Scientist: What is the target, and where is the site?

Colleague: It is a nuclear transport factor 2 family protein from Actinomycetota. The site spans strands, helices and loops. All structures and binding outcomes here come from computed models of the complex, not from measurement.

Scientist: Here is the target: MANVLEDIKAIEQLKYRYFRAGDTRNWGLLEATLDPDIRASYGNGLEFDSAAELVETVRKAMDNSRLTVHFAHHPEIDVDGDEASGTWLLRFRSVQKANRQLVEGAGIYTDEYRRGADGTWRISRTMLERLYEFQTSFDDTPSFELTADHLAD

And the starting minibinder, 65 residues long: GIEEAVEKLAKVLKKEGYSEKDIKDQLDLFREWLKKNFGSDDLDEDEEKEAIKEFLKFLIYISSV

In silico complex, binder last:
Amino acid sequence: MANVLEDIKAIEQLKYRYFRAGDTRNWGLLEATLDPDIRASYGNGLEFDSAAELVETVRKAMDNSRLTVHFAHHPEIDVDGDEASGTWLLRFRSVQKANRQLVEGAGIYTDEYRRGADGTWRISRTMLERLYEFQTSFDDTPSFELTADHLAD
Amino acid sequence: GIEEAVEKLAKVLKKEGYSEKDIKDQLDLFREWLKKNFGSDDLDEDEEKEAIKEFLKFLIYISSV
């Protein structure tokens, strides 16, 4: 394979765009990271066979009542021609304003990627295996104050 | 029934400070989720309360994807 390192870099940036898109509610960007016929599994029966359905479901769920940030760590990526696979450590945090919870957790993404006819890498399969998750209530932390929310409409 | 559960969720979301736009999207999602997870539109009051509790857990769960 002529330029595997450039492909690895492109796939890394692809996954970074995936998380940034969701965390900034850029649904067009999120959909652009996905193969239209993506196969996605996020556990507990949360599965999608379409990028359009995945993005619409996340859009409806990700409103001004919550803030998220996802951290992608130490990927292991293998490239074979126009196909690739990778694993990522996920850390995430969310502020659930309406539910009054701080949520944190971690998981392992096991992804597949495909280079399309236009030369662009997209996520063709994604599977999240969760390691742990915990919540803490604002009511148990009386000093908690969300002093800025720059994504709010 | 389903529409009674939807009305109850709308009240809960209003009490918890959701905006009008966000409530609409959440109710649309709740209807889709009910069809998938409860299989029946003939929910009694206890089932309506349970569906709302499970849906709120689902909303936290999906925020990690």
């Amino acid at each position: 394979m002529a330029n595997v390192l450039e492909d690895i870099k492109a796939i890394e940036q692809l996954k970074y765009r995936y998380f940034r898109a969701g965390d900034t509610r850029n649904w067009g960007l999120l959909e652009a990271t996905l193969d239209p016929d993506i196969r996605a599994s996020y556990g507990n029966g949360l599965e999608f066979d379409s990028a359009a359905e995945l993005v619409e479901t996340v859009r409806k769920a990700m409103d001004n009542s919550r803030l998220t940030v996802h951290f992608a760590h130490h990927p292991e990526i293998d490239v074979d021609g126009d196909e690739a696979s990778g694993t990522w450590l996920l850390r995430f945090r969310s502020v659930q304003k309406a539910n009054r919870q701080l949520v944190e957790g971690a998981g392992i993404y096991t992804d597949e990627y495909r280079r399309g006819a236009d030369g662009t890498w997209r996520i063709s399969r994604t599977m999240l295996e969760r390691l742990y998750e915990f919540q803490t209530s604002f009511d148990d932390t009386p000093s908690f104050e969300l002093t800025a929310d720059h994504l709010a409409d | 029934g389903i529409e009674e559960a939807v009305e109850k969720l709308a009240k809960v979301l209003k009490k918890e400070g959701y905006s009008e736009k966000d409530i609409k999207d959440q109710l649309d999602l709740f209807r889709e989720w009910l069809k998938k997870n409860f299989g029946s539109d003939d929910l009694d009051e206890d089932e309506e309360k349970e569906a709302i509790k499970e849906f709120l857990k689902f909303l936290i769960y999906i925020s990690s994807v």

Colleague: I'll give binder residues by position, reserving names like D63 for the target. Each candidate is compared with the parent sequence, the best so far.

Scientist: Take Y to Q at position 18, a loop residue touching S65, R66 and A98, and S to Y at position 63, in helix 3, hydrogen-bonded to H70 and Q96. What happens?

Colleague: Predicted binding is about the same. Both new residues bond to D63, and the tyrosine lies against M62 and R66, perhaps offsetting the lost bonds.

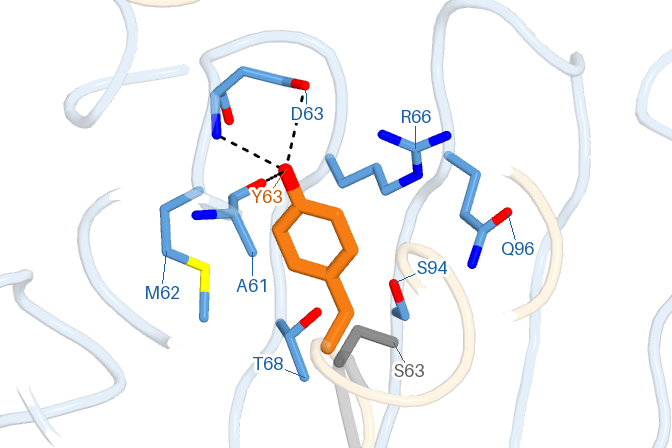
S to Y at position 63, with the old side chain gray, the new one orange, and target residues including M62, D63 and R66 blue. Dashes in these pictures mark polar contacts in a single prediction; the description keeps to bonds found in a majority of the models.

Scientist: What about Y to W at position 18, D to P at position 22 and L to E at position 29? In helix 2, the aspartate meets D63 and N64, and the leucine K60 and A61.

Colleague: Predicted binding is much weaker, with no reliable placement of the binder. Proline may disrupt the helix, and glutamate may spoil a nonpolar contact.

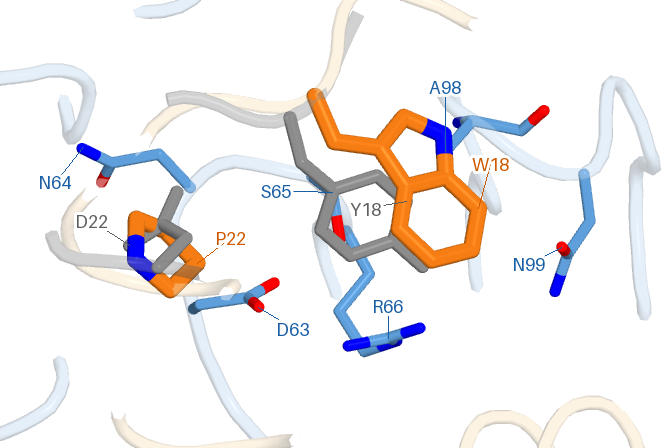
Y to W at position 18 and D to P at position 22, overlaid on the parent pose near D63 and R66.

Scientist: Next come E to M at position 16, Q to L at position 26 and Y to R at position 61. The glutamate, in helix 1, touches A98; the glutamine bonds to K60 and D63; the tyrosine bonds to R130 and the backbone from Y42 to N44.

Colleague: Predicted binding hardly moves. Methionine reaches A98 and N99, leucine only grazes the target, and arginine keeps just N44. New contacts elsewhere with T57 and R66 may compensate.

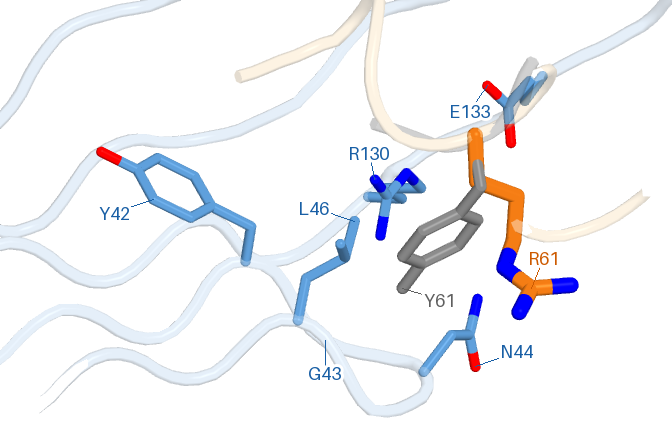
Y to R at position 61, beside N44, R130 and E133.

Scientist: And E to I at position 16, K to D at position 21 and L to Y at position 59? The lysine has no lasting contact, while the leucine rests on A61.

Colleague: Binding is predicted to be far weaker, and the pose is uncertain. Tyrosine may be too bulky beside A61, though the swaps aren't separated.

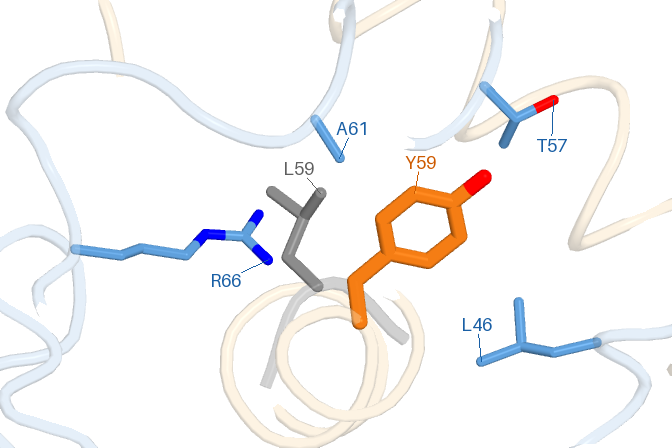
L to Y at position 59, near A61 and R66.

Scientist: Suppose we pair Y to F at position 18, removing the hydroxyl near R66, with L to K at position 29, beside K60.

Colleague: Predicted binding weakens sharply, leaving no dependable pose. Lysine could be repelled by K60, and the missing hydroxyl might also matter.

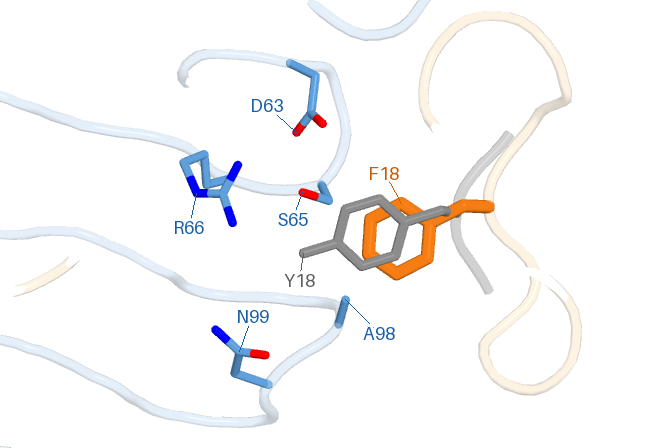
Y to F at position 18, superimposed on the parent pose near S65, R66 and A98.

Scientist: Within helix 3, how about F to D at position 58, Y to Q at position 61 and I to L at position 62? All three old residues touch L46.

Colleague: Predicted binding is weaker. Leucine still meets L46, but glutamine keeps only N44 and R130, and aspartate finds no stable partner. Less nonpolar cover over L46 is a plausible cause.

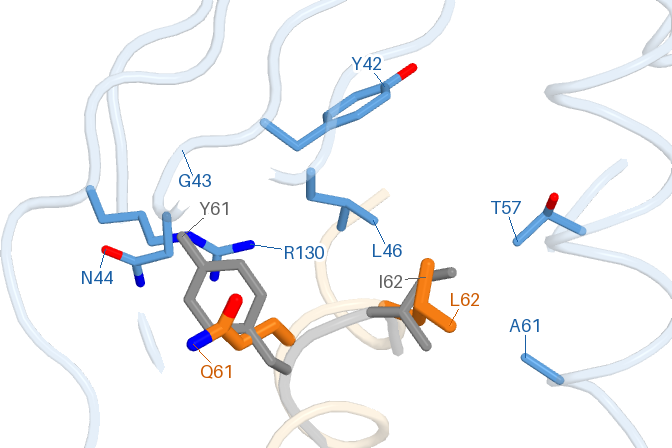
Y to Q at position 61 and I to L at position 62, with N44, L46 and R130.

Scientist: Consider E to L at position 16, by A98, with L to H at position 29 and I to H at position 62, which both touch A61.

Colleague: This gives much weaker predicted binding and no trustworthy arrangement. Polar rings probably suit the surface around A61 less than aliphatic chains do.

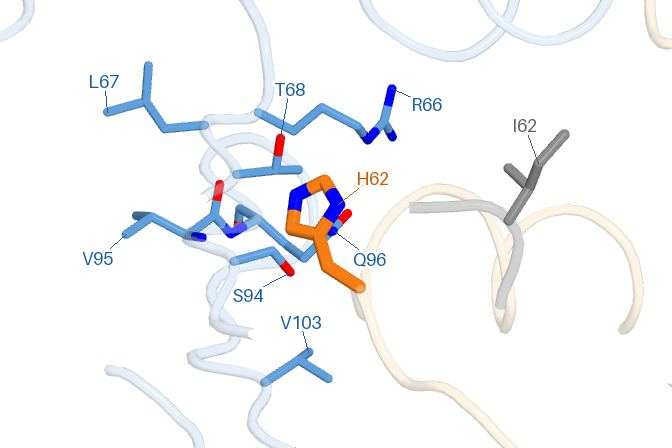
I to H at position 62, laid onto the parent pose, with R66, T68 and Q96.

Scientist: What of K to E at position 21, which lacks a steady partner, plus Y to R at position 61, replacing the ring against N44 and L46?

Colleague: Predicted binding stays level. Glutamate remains unengaged, while arginine keeps N44 and a backbone bond to R130. The tyrosine's other bonds seem dispensable.

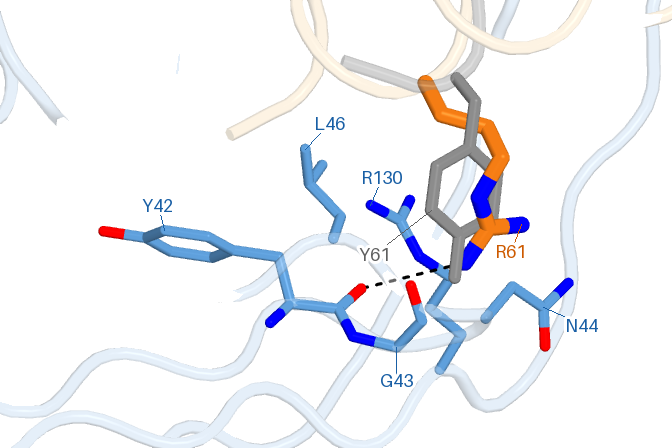
Y to R at position 61, alongside N44, L46 and R130.

Scientist: Then E to M at position 16 and V to M at position 65? That terminal valine touches Y42, and its backbone bonds to H70.

Colleague: There is little change in predicted binding. Position 16 still touches A98. The terminal methionine adds L46 and V58, possibly balancing bonds lost at position 61.

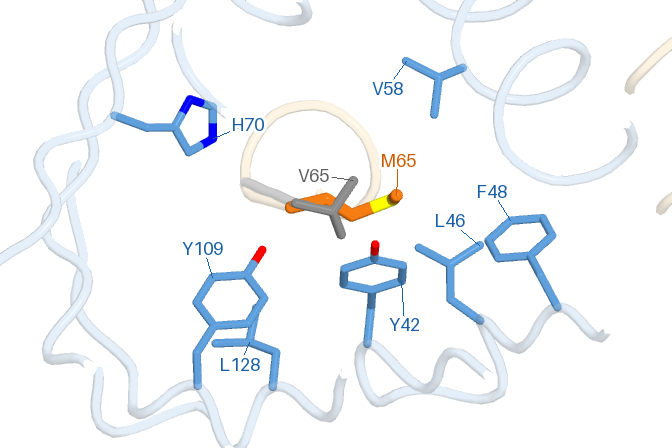
V to M at position 65, among Y42, L46, V58 and H70.

Scientist: How do D to S at position 28, which skims K60, and L to N at position 59, on A61, fare?

Colleague: Predicted binding is weaker, and the binder's placement is unresolved. Asparagine is close to leucine in size, so its polarity may be the trouble.

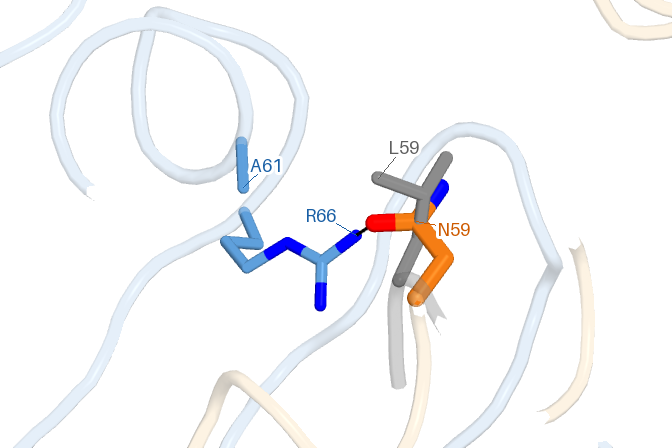
L to N at position 59, beside A61 and R66.

Scientist: Try Q to L at position 26, giving up bonds to K60 and D63, and F to Y at position 58, on L46.

Colleague: Predicted binding is essentially unchanged. Leucine makes only glancing contact and tyrosine still covers L46. A new backbone bond from position 59 to R66 may cushion the loss.

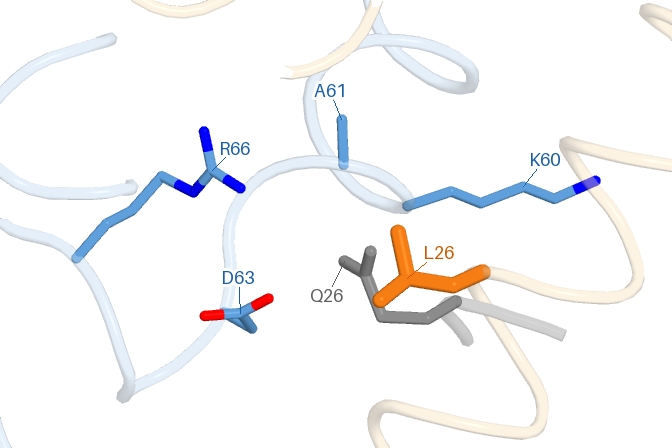
Q to L at position 26, facing K60, A61 and D63.

Scientist: What about E to Y at position 16, Y to I at position 18 and Y to R at position 61? The first two old residues touch A98, and the third bonds to R130.

Colleague: Predicted binding is much stronger, and all three swaps enter the parent sequence. Tyrosine keeps A98, isoleucine lies against D63, and arginine forms a salt bridge with E133 despite the positive R130 nearby. That bridge may help, but earlier candidates with this arginine showed neither bridge nor gain, so the benefit seems to depend on the accompanying swaps.

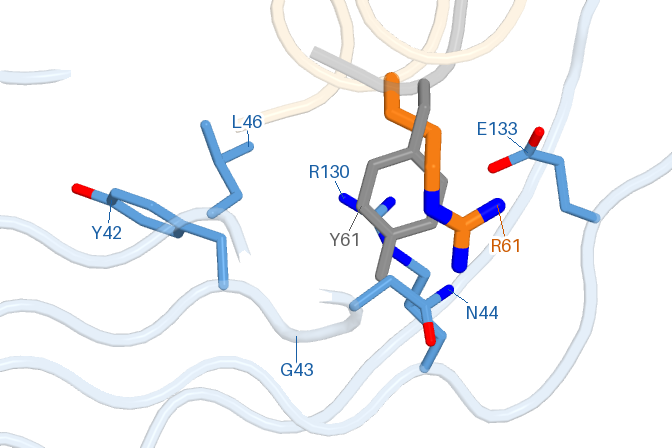
Y to R at position 61, shown with N44, R130 and E133.

Scientist: From that parent sequence, take I to K at position 18, on D63, and S to V at position 64, which touches F92 and bonds to H70 and R130.

Colleague: Predicted binding holds steady. Lysine pairs with D63 but sits near the positive R66; valine keeps F92 but loses H70. Gains and losses may cancel.

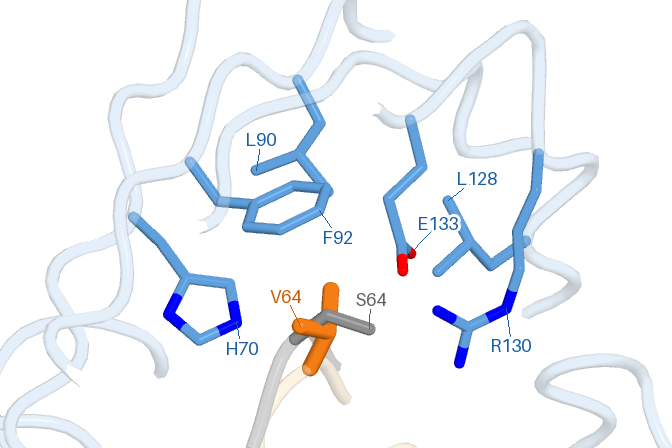
S to V at position 64, near H70, F92 and R130.

Scientist: And D to R at position 22, by D63, with S to N at position 63 and S to R at position 64? Both serines bond to H70 through their backbones.

Colleague: Predicted binding comes out weaker. Position 22 bonds to the backbone around K60, asparagine to T68, and position 64 pairs with E133. However, the tip loses its H70 bonds, suggesting that the larger side chains displace it.

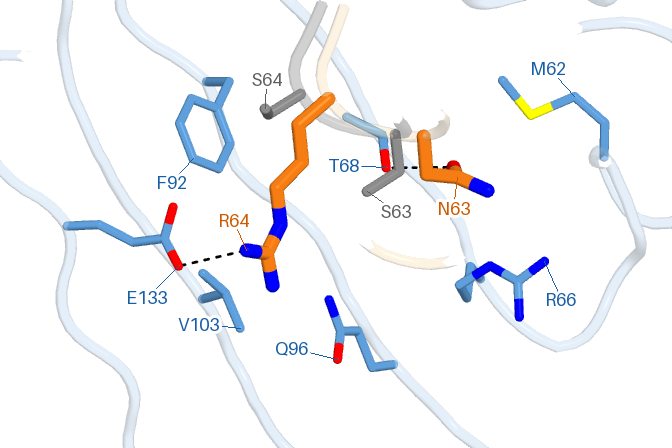
S to N at position 63 and S to R at position 64, with T68, F92 and E133.

Scientist: Next is Q to D at position 26, bonded to K60, A61 and D63, plus V to L at position 65, on Y42.

Colleague: The prediction is far weaker binding. Aspartate pairs with R66 but approaches the negative D63, and leucine's backbone bonds to Y109 instead of H70. Since leucine was tolerated at position 26 earlier, repulsion or the shifted tip seems likelier than glutamine's lost bonds.

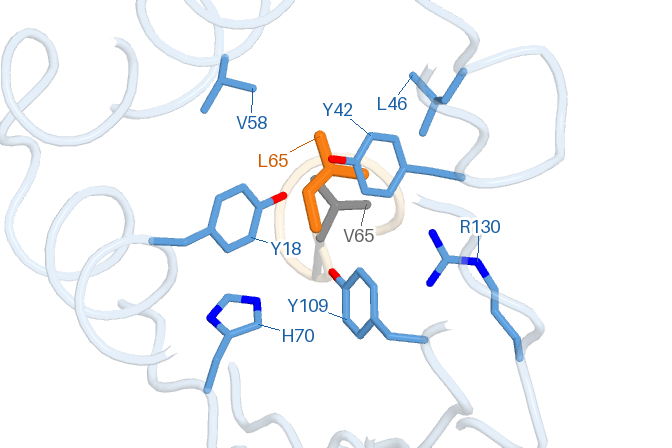
V to L at position 65, among Y42, H70 and Y109.

Scientist: What follows from D to S at position 22, against D63, and L to V at position 59, now touching A61 and R66?

Colleague: Predicted binding is similar. Serine only brushes M62 and D63, while valine keeps both partners, so a smaller aliphatic chain apparently suffices.

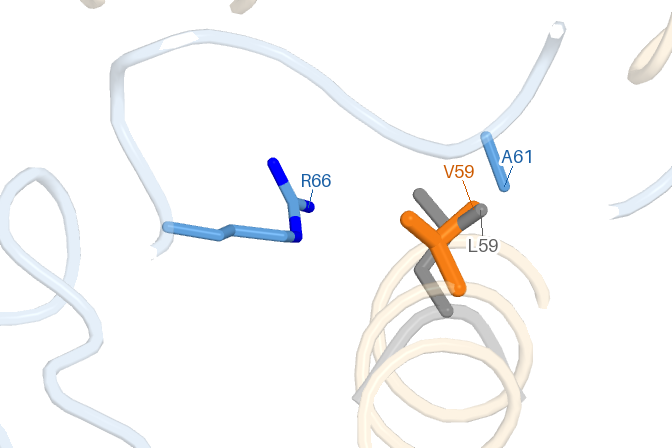
L to V at position 59, next to A61 and R66.

Scientist: How about D to E at position 25, salt-bridged to R59, and F to Y at position 58, on L46?

Colleague: Predicted binding is weaker, although both contacts survive. The tyrosine was tolerated before, which points tentatively to the longer glutamate approaching the negative E56. Position 63 also loses M62 and H70.

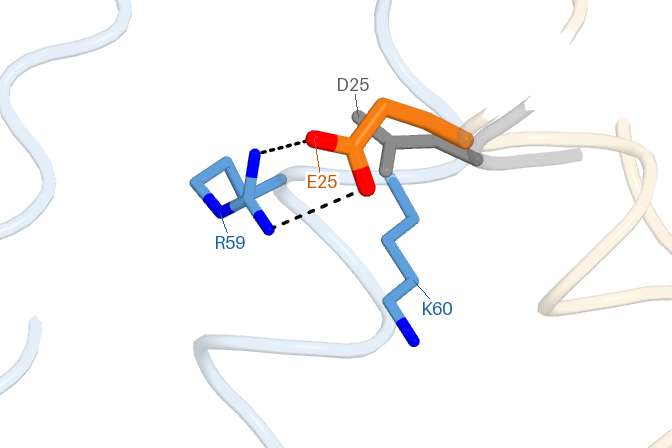
D to E at position 25, beside R59 and K60.

Scientist: Suppose we combine D to R at position 22, D to Q at position 25 and V to F at position 65, whose partners include D63, R59 and Y42 respectively.

Colleague: Much weaker binding is predicted, without a credible pose. Glutamine cannot preserve the salt bridge, and phenylalanine may crowd the tip.

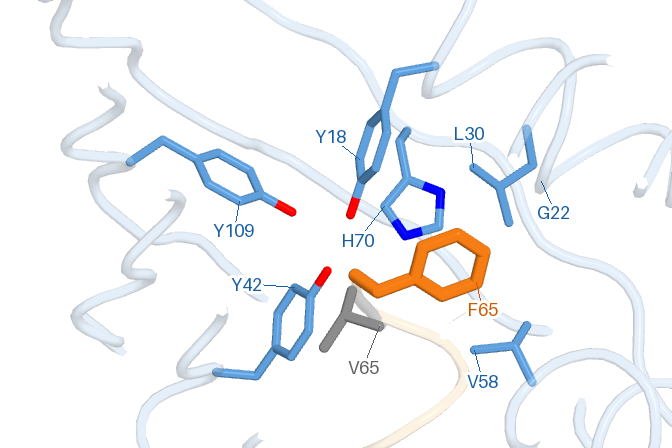
V to F at position 65, overlaid on the parent pose near Y42, H70 and Y109.

Scientist: And Y to K at position 16, on A98, with I to V at position 62, against L46, V58 and A61?

Colleague: Predicted binding is stronger, so both swaps are kept. Lysine retains A98 and adds a hydrogen bond to N99, while valine holds all three contacts with less bulk. Either could explain the gain.

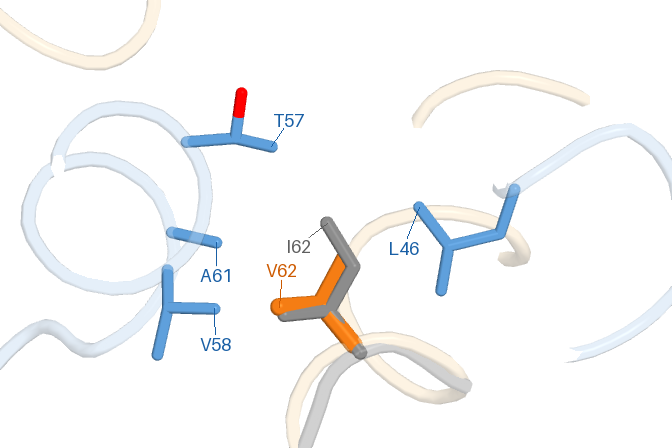
I to V at position 62, with L46, V58 and A61.

Scientist: Which candidate is best overall?

Colleague: That one, with far stronger predicted binding than the start. It carries E to K at position 16, Y to I at position 18, Y to R at position 61 and I to V at position 62.

Its sequence is: GIEEAVEKLAKVLKKKGISEKDIKDQLDLFREWLKKNFGSDDLDEDEEKEAIKEFLKFLIRVSSV

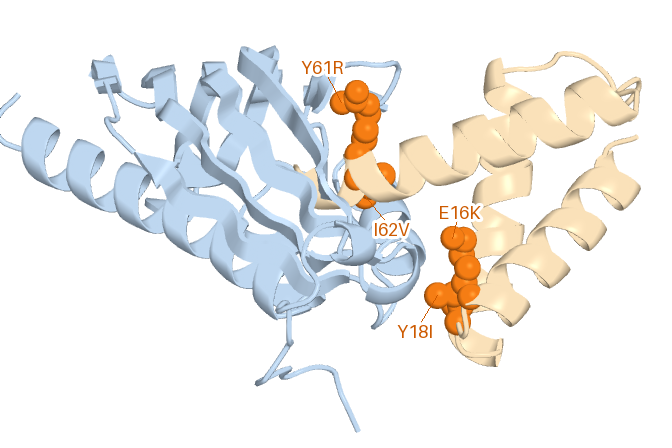
The final complex, with the target pale blue, the binder pale orange and side chains that differ from the start as orange spheres.

Scientist: So what does this target want from a binder?

Colleague: The predictions favor aliphatic side chains at positions 29, 59 and 62 around A61, and an aromatic ring at position 58 over L46. At the tip, they favor small residues at positions 63 to 65 that preserve backbone bonds to H70, though some larger ones are tolerated.

Around that core, the favored combination has lysine at position 16 reaching N99, isoleucine at position 18 against D63, aspartate at position 25 pairing with R59, a neutral residue at position 26, and arginine at position 61 pairing with E133.

The predictions discourage polar or charged replacements in the core, proline in helix 2, acids close to E56 or at position 26, and bulky rings at positions 59 and 65. Because the swaps come in groups, each preference remains an inference.